# Changing a nanobody against a DsrE family protein

The target is a DsrE family protein from Thermoplasmatales.

Target sequence: MADKALVIISSGEEAREKALTGIMYAVNAVKYKWLDDVRIIFFGPSEKLILSDDDEIRGNIEVIQKAGIIPTACAAIARDEGIEPKLIEMGIKVEYVGSIISSLIKEGYAVLTF

Starting nanobody, numbered sequentially along the chain: QVQLVESGGALVQPGGSLRLSCAASGFILNIGLLRWYRQAPGKEREWVAGMYLKSGRTSYEDSVKGRFTISRDDARNTVYLQMNSLKPEDTAVYYCNVVNRDNYWGQGTQVTVSS

The two are predicted to dock like this:
């Protein structure tokens, strides 16, 4: 029985409400302790979306960070787009995420994609 | 080597003050997110305060807001947590955490607030 979740947010400005829904689920799952652990990965157009000057996005990321979780973004996209320093400034770890996702799956995390 | 070291923990009376230090060696505290956490015996580690190192923006957990303040000394490559009006419920091991390209944790420093 899965008691841990990995929330992958891929949607960007083209599907903003879908991305926000995934972020909101992760925030609420952490805030209300619905699960034993929640991890969040930004993997796709969402990496630029979270750099937008949006108080809701910033506030939601802060809730996740206050809980001790380190949001991660895919290094390939971050470096191709030249946004890696801005992601690091927000306290987001920038890494190649394929092995991280696979490791979390092996650890029994349920994967949700947005 | 590369490390993050907390210091300044002590035994203090209720109402007292204490300043914790978080000193980095092997890297510069200029980008990323610095966070202070604490863990009391038998409790989960909880977030206390944080600073985005490039902008200097700070945030605080509600129960410490107005009592605790983060400051920095770039010359010493150190961030401080000034803790005022200390209460027994502030008793914990305090940890410093920095997330930049890597994730660093210190060893912790004990703060005890007791008469």

Every structure and binding outcome here comes from prediction rather than measurement.

## I to T at position 31

Problem: The binder's I31, in CDR1, rests against target I88 and E89. Say we engineer in T: gain, loss, or no real change in predicted binding?

Solution: A large gain, and the change is kept. T31 only grazes those residues, while binder Y37 stops packing against target G68 and binder K54 loses its salt bridge to target E89. These lost contacts do not explain the gain, though a smaller side chain may fit more easily.

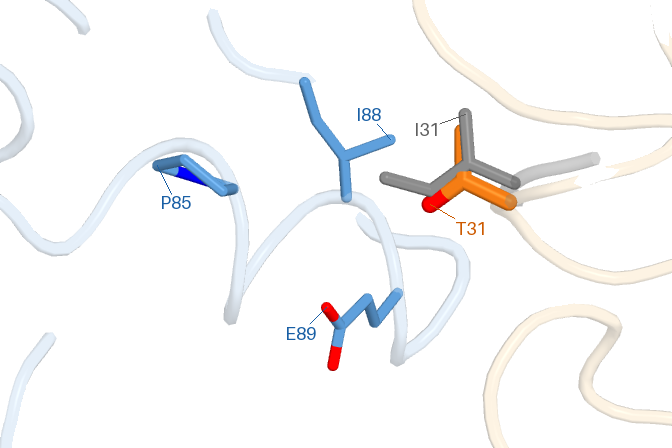
I to T at position 31 beside target P85, I88 and E89, with the old side chain gray, the new one orange and target residues blue. In every panel, a dashed line is a polar contact in that particular model; the text counts only contacts that most of the models share.

## Y to D at position 52, R to Q at position 57

Problem: In CDR2, Y52 hydrogen bonds to target Q65 and lies against M90. Binder R57 forms a salt bridge with target E62 and touches the like-charged R58. What do D and Q here do to predicted affinity?

Solution: They reduce it sharply, and no reliable binding arrangement emerges. Losing the ring, the salt bridge or both could be responsible.

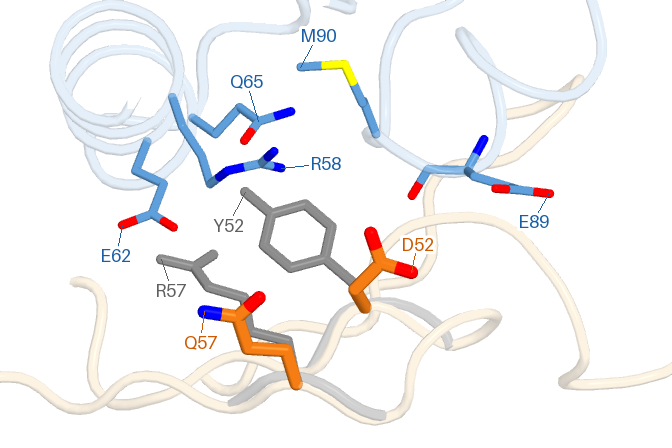
Y to D at position 52 and R to Q at position 57, overlaid on the earlier pose, with target R58, E62, Q65 and M90.

## R to T at position 35

Problem: R35, in CDR1, hydrogen bonds to the backbone of target Q65. Would T make the binder better?

Solution: Probably, yes: predicted binding improves, and the change is kept. T35 makes no lasting target contact. Perhaps holding a long, charged side chain here costs more than its hydrogen bond returns.

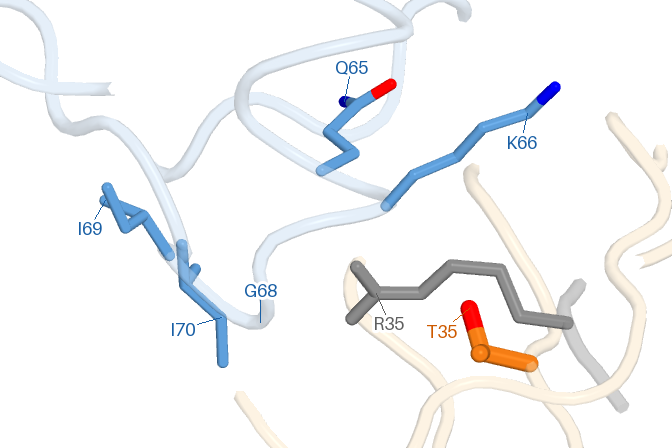
R to T at position 35, with target Q65, K66 and G68.

## R to D at position 57, N to L at position 100

Problem: Binder R57 pairs with target E62, while N100, in CDR3, brushes target I88, I92 and K93. True or false: the variant with D57 and L100 is predicted to bind less tightly than the best design so far.

Solution: True. D57 has no stable partner, L100 remains in light contact, and binder Y52 leaves target E62. New contacts from binder L33 to target G91, and from binder S59 to target E62 and K66, do not compensate. Reversing the charge near E62 is a plausible cause, but neither change is isolated.

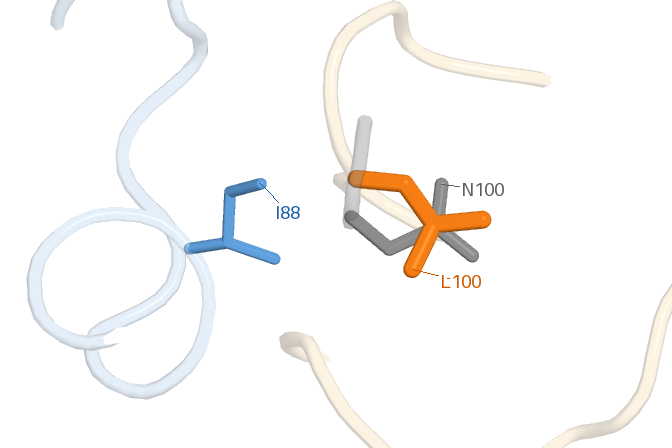
N to L at position 100, with target I88.

## L to G at position 33, Y to R at position 52

Problem: L33, in CDR1, leans on target Q65. Binder Y52 hydrogen bonds to that residue and touches target E62 and M90. With G33 and R52, should we expect a gain, a loss, or no real change?

Solution: A large predicted loss, with no dependable placement on the target. Both changes remove side chains that meet Q65, so either could contribute.

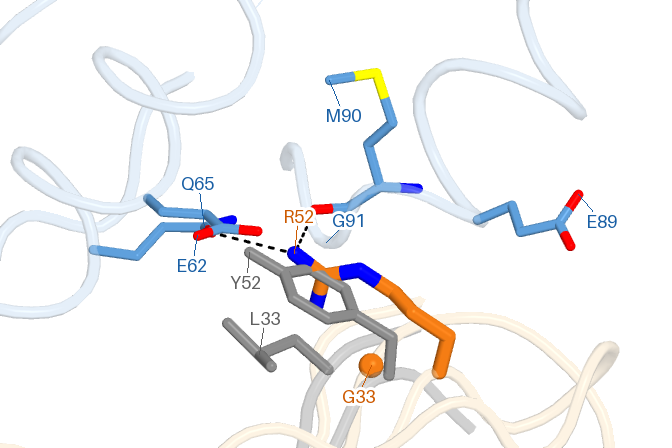
L to G at position 33 and Y to R at position 52, with target E62, Q65 and M90.

## Y to R at position 52

Problem: Binder L33 now stays, and only Y52, against target E62, Q65 and M90, becomes R. What does that do to predicted affinity?

Solution: It falls steeply, again without a trustworthy pose, so this change is damaging by itself. Despite nearby acidic target residues, a flexible positive side chain apparently cannot replace the ring.

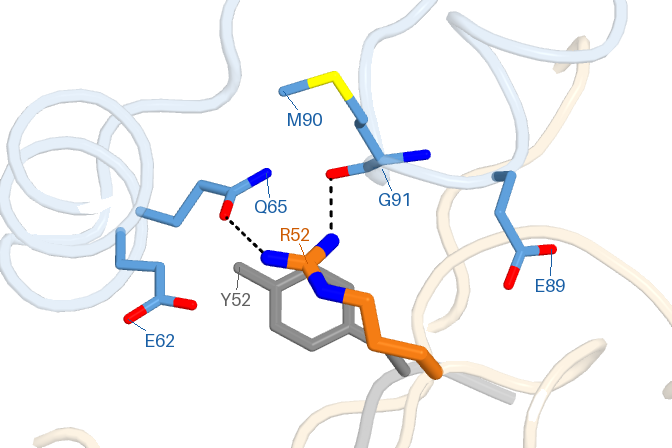
Y to R at position 52, with target E62, Q65, E89 and M90.

## Y to V at position 52

Problem: V puts a small hydrophobic side chain where binder Y52 meets target E62, Q65 and M90. Would it make the binder better?

Solution: Probably not; the prediction looks worse. V52 merely skims target E89, although binder Y37 gains a hydrogen bond to the target's Q65 backbone and binder N103 meets target I70. V seems too short to reach the ring's partners.

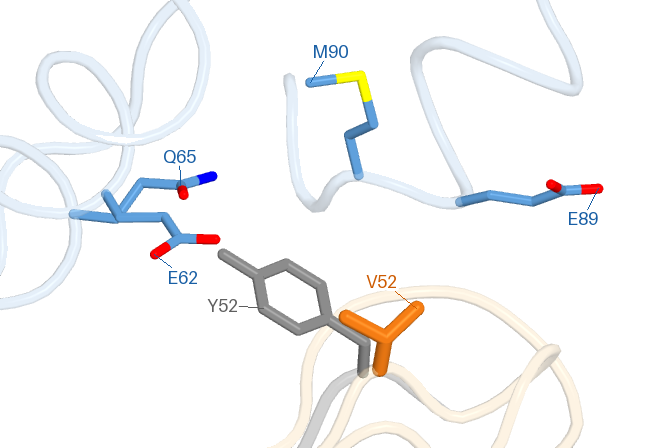
Y to V at position 52, with target E62, Q65, E89 and M90.

## V to L at position 99, R to Y at position 101

Problem: In CDR3, V99 contacts target I70 and G91. Binder R101 forms a salt bridge with target E84 and touches I88, close to the positive R79. True or false: the variant with L99 and Y101 is predicted to bind less tightly than the best design so far.

Solution: False; it is predicted to bind more tightly, and both changes are kept. L99 lies against target K93, and Y101 against target E84 and I88. Binder L33 reaches target G91, the binder's Y60 backbone hydrogen bonds to target K66, and binder E44 loses its salt bridge with target K33. Better packing and less repulsion from R79 may both help, but the credit cannot be divided.

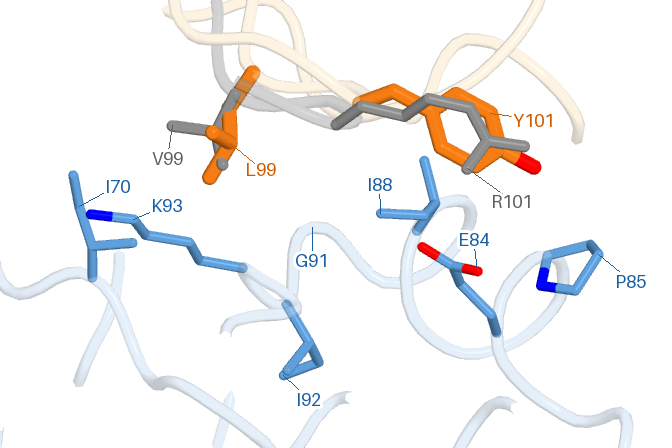
V to L at position 99 and R to Y at position 101, with target I70, E84, I88 and K93.

## T to R at position 31

Problem: Binder T31 lightly touches target I88 and E89. Say we put R there: gain, loss, or no real change?

Solution: A large loss in predicted binding. R31 only grazes E89 and forms no salt bridge. Together with T outperforming I, this suggests that the position favors a small side chain.

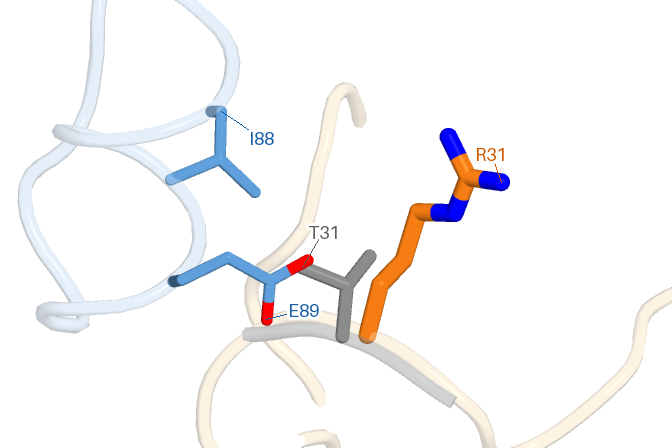
T to R at position 31, with target I88 and E89.

## G to I at position 32

Problem: G32, in CDR1, makes faint contact with target I88 and E89. What does I here do to computed affinity?

Solution: It reduces it greatly, leaving no convincing pose. A branched side chain may crowd the target or prevent a backbone shape that G allows.

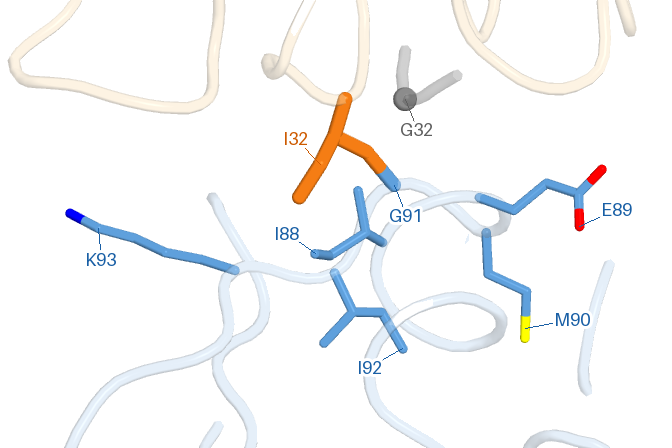
G to I at position 32, with target I88, E89 and G91.

## Y to E at position 52

Problem: Binder Y52 hydrogen bonds to target Q65 and rests on M90. Would E improve the binder?

Solution: Probably not; the prediction looks far worse, and the binder's placement is uncertain. E lacks the ring's packing surface and may be repelled by target E62 and E89.

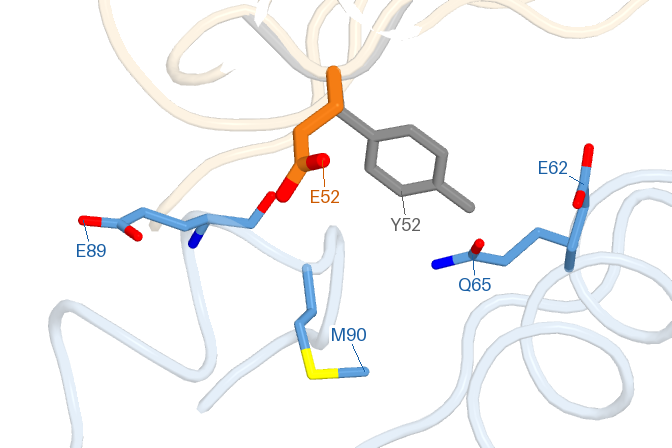
Y to E at position 52, overlaid on the earlier pose, with target E62, Q65, E89 and M90.

## G to S at position 32, N to R at position 100

Problem: Binder G32 brushes target I88 and E89, and binder N100 just reaches I88. True or false: S32 with R100 is predicted to bind less tightly than the best design so far.

Solution: True, by a wide margin, and no reliable complex emerges. Even S may be too large at position 32, although R100 could equally be responsible.

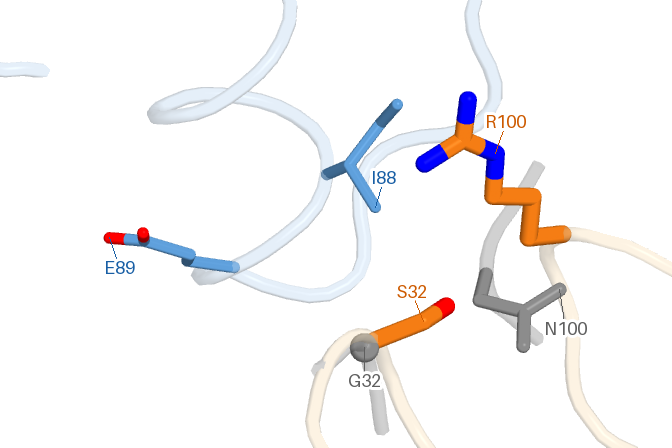
G to S at position 32 and N to R at position 100, with target I88 and E89.

## L to F at position 33, N to E at position 100

Problem: Binder L33 sits against target Q65 and G91, while binder N100 skims target I88. Say we introduce F33 and E100: gain, loss, or no real change?

Solution: A large predicted loss. Both positions keep their partners, and binder K54 regains its salt bridge with target E89, so the contacts do not explain the result.

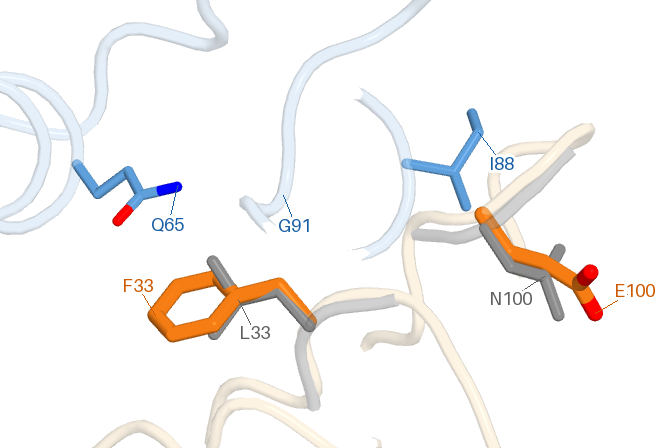
L to F at position 33 and N to E at position 100, with target Q65, I88 and G91.

## Y to F at position 101

Problem: Binder Y101 lies against target E84 and I88. What does removing its hydroxyl do to predicted affinity?

Solution: It reduces it, although F101 touches the same residues. The contacts give no clear reason, but the hydroxyl may suit the polar surroundings of E84.

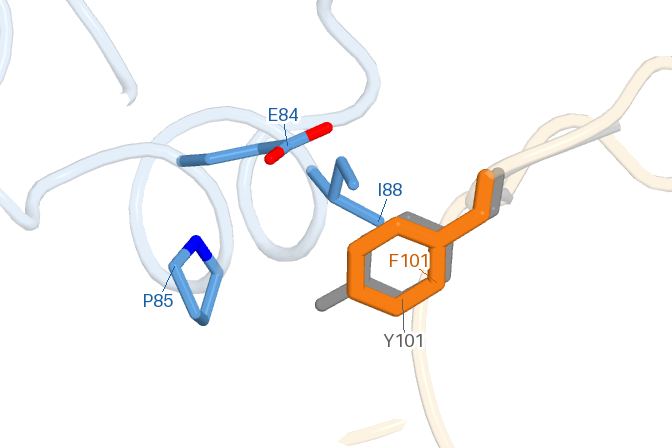
Y to F at position 101, with target E84, P85 and I88.

## R to K at position 57

Problem: Binder R57 forms a salt bridge with target E62, near the target's positive R58. Would K make the binder better?

Solution: Probably not; predicted binding looks about the same, so R57 stays. K57 preserves the salt bridge, suggesting that either positive side chain can serve.

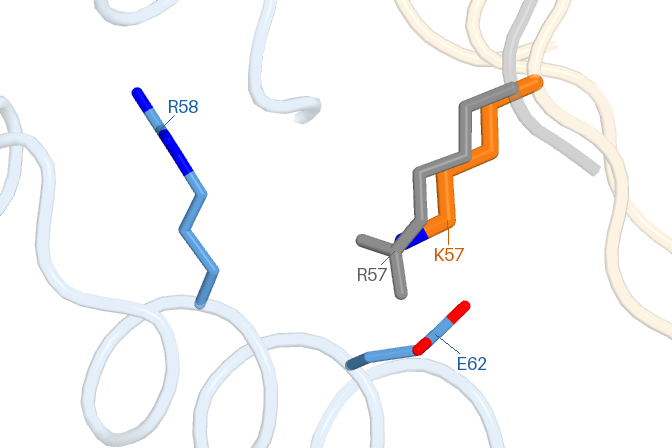
R to K at position 57, with target R58 and E62.

## L to E at position 33

Problem: Binder L33 nestles against target Q65 and G91. True or false: with E here, predicted binding is weaker than for the best design so far.

Solution: True, much weaker, with no settled pose. Burying a charge in place of a hydrophobic side chain is probably costly.

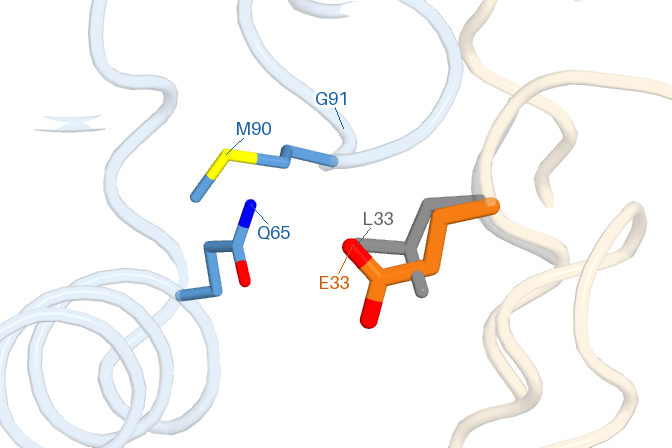
L to E at position 33, overlaid on the earlier pose, with target Q65, M90 and G91.

## What this target wants from a binder

The best design overall carries I to T at position 31, R to T at position 35, V to L at position 99 and R to Y at position 101. Its interface is confidently modelled, and its predicted binding is far better than the starting nanobody's.

Final sequence: QVQLVESGGALVQPGGSLRLSCAASGFILNTGLLTWYRQAPGKEREWVAGMYLKSGRTSYEDSVKGRFTISRDDARNTVYLQMNSLKPEDTAVYYCNVLNYDNYWGQGTQVTVSS

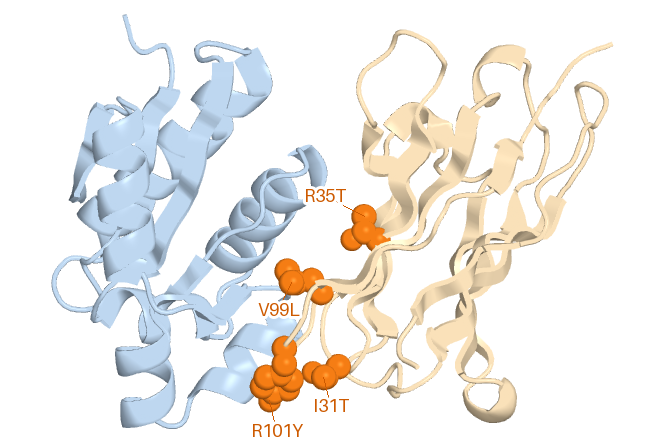
The final complex, with the target pale blue, the binder pale orange and side chains that differ from the start as orange spheres.

The predictions favor Y at binder position 52, meeting target Q65 and M90, and L at 33, against target Q65 and G91. They favor R or K at 57, opposite target E62. In CDR3, they prefer L99 against target K93 together with Y101, hydroxyl included, against target E84 and I88. Binder W47 and Y60 add contacts with target K66, binder S59 with target E62, and binder K54 with target E89.

Where contact is light or absent, the predictions favor small residues: the binder's T31, G32 and T35. They argue against bulk at 31 or 32, negative charge at 33, and every tested replacement of Y52. Keeping binder N100 is the cautious choice, since each variant that replaces it fares worse, though always alongside another change.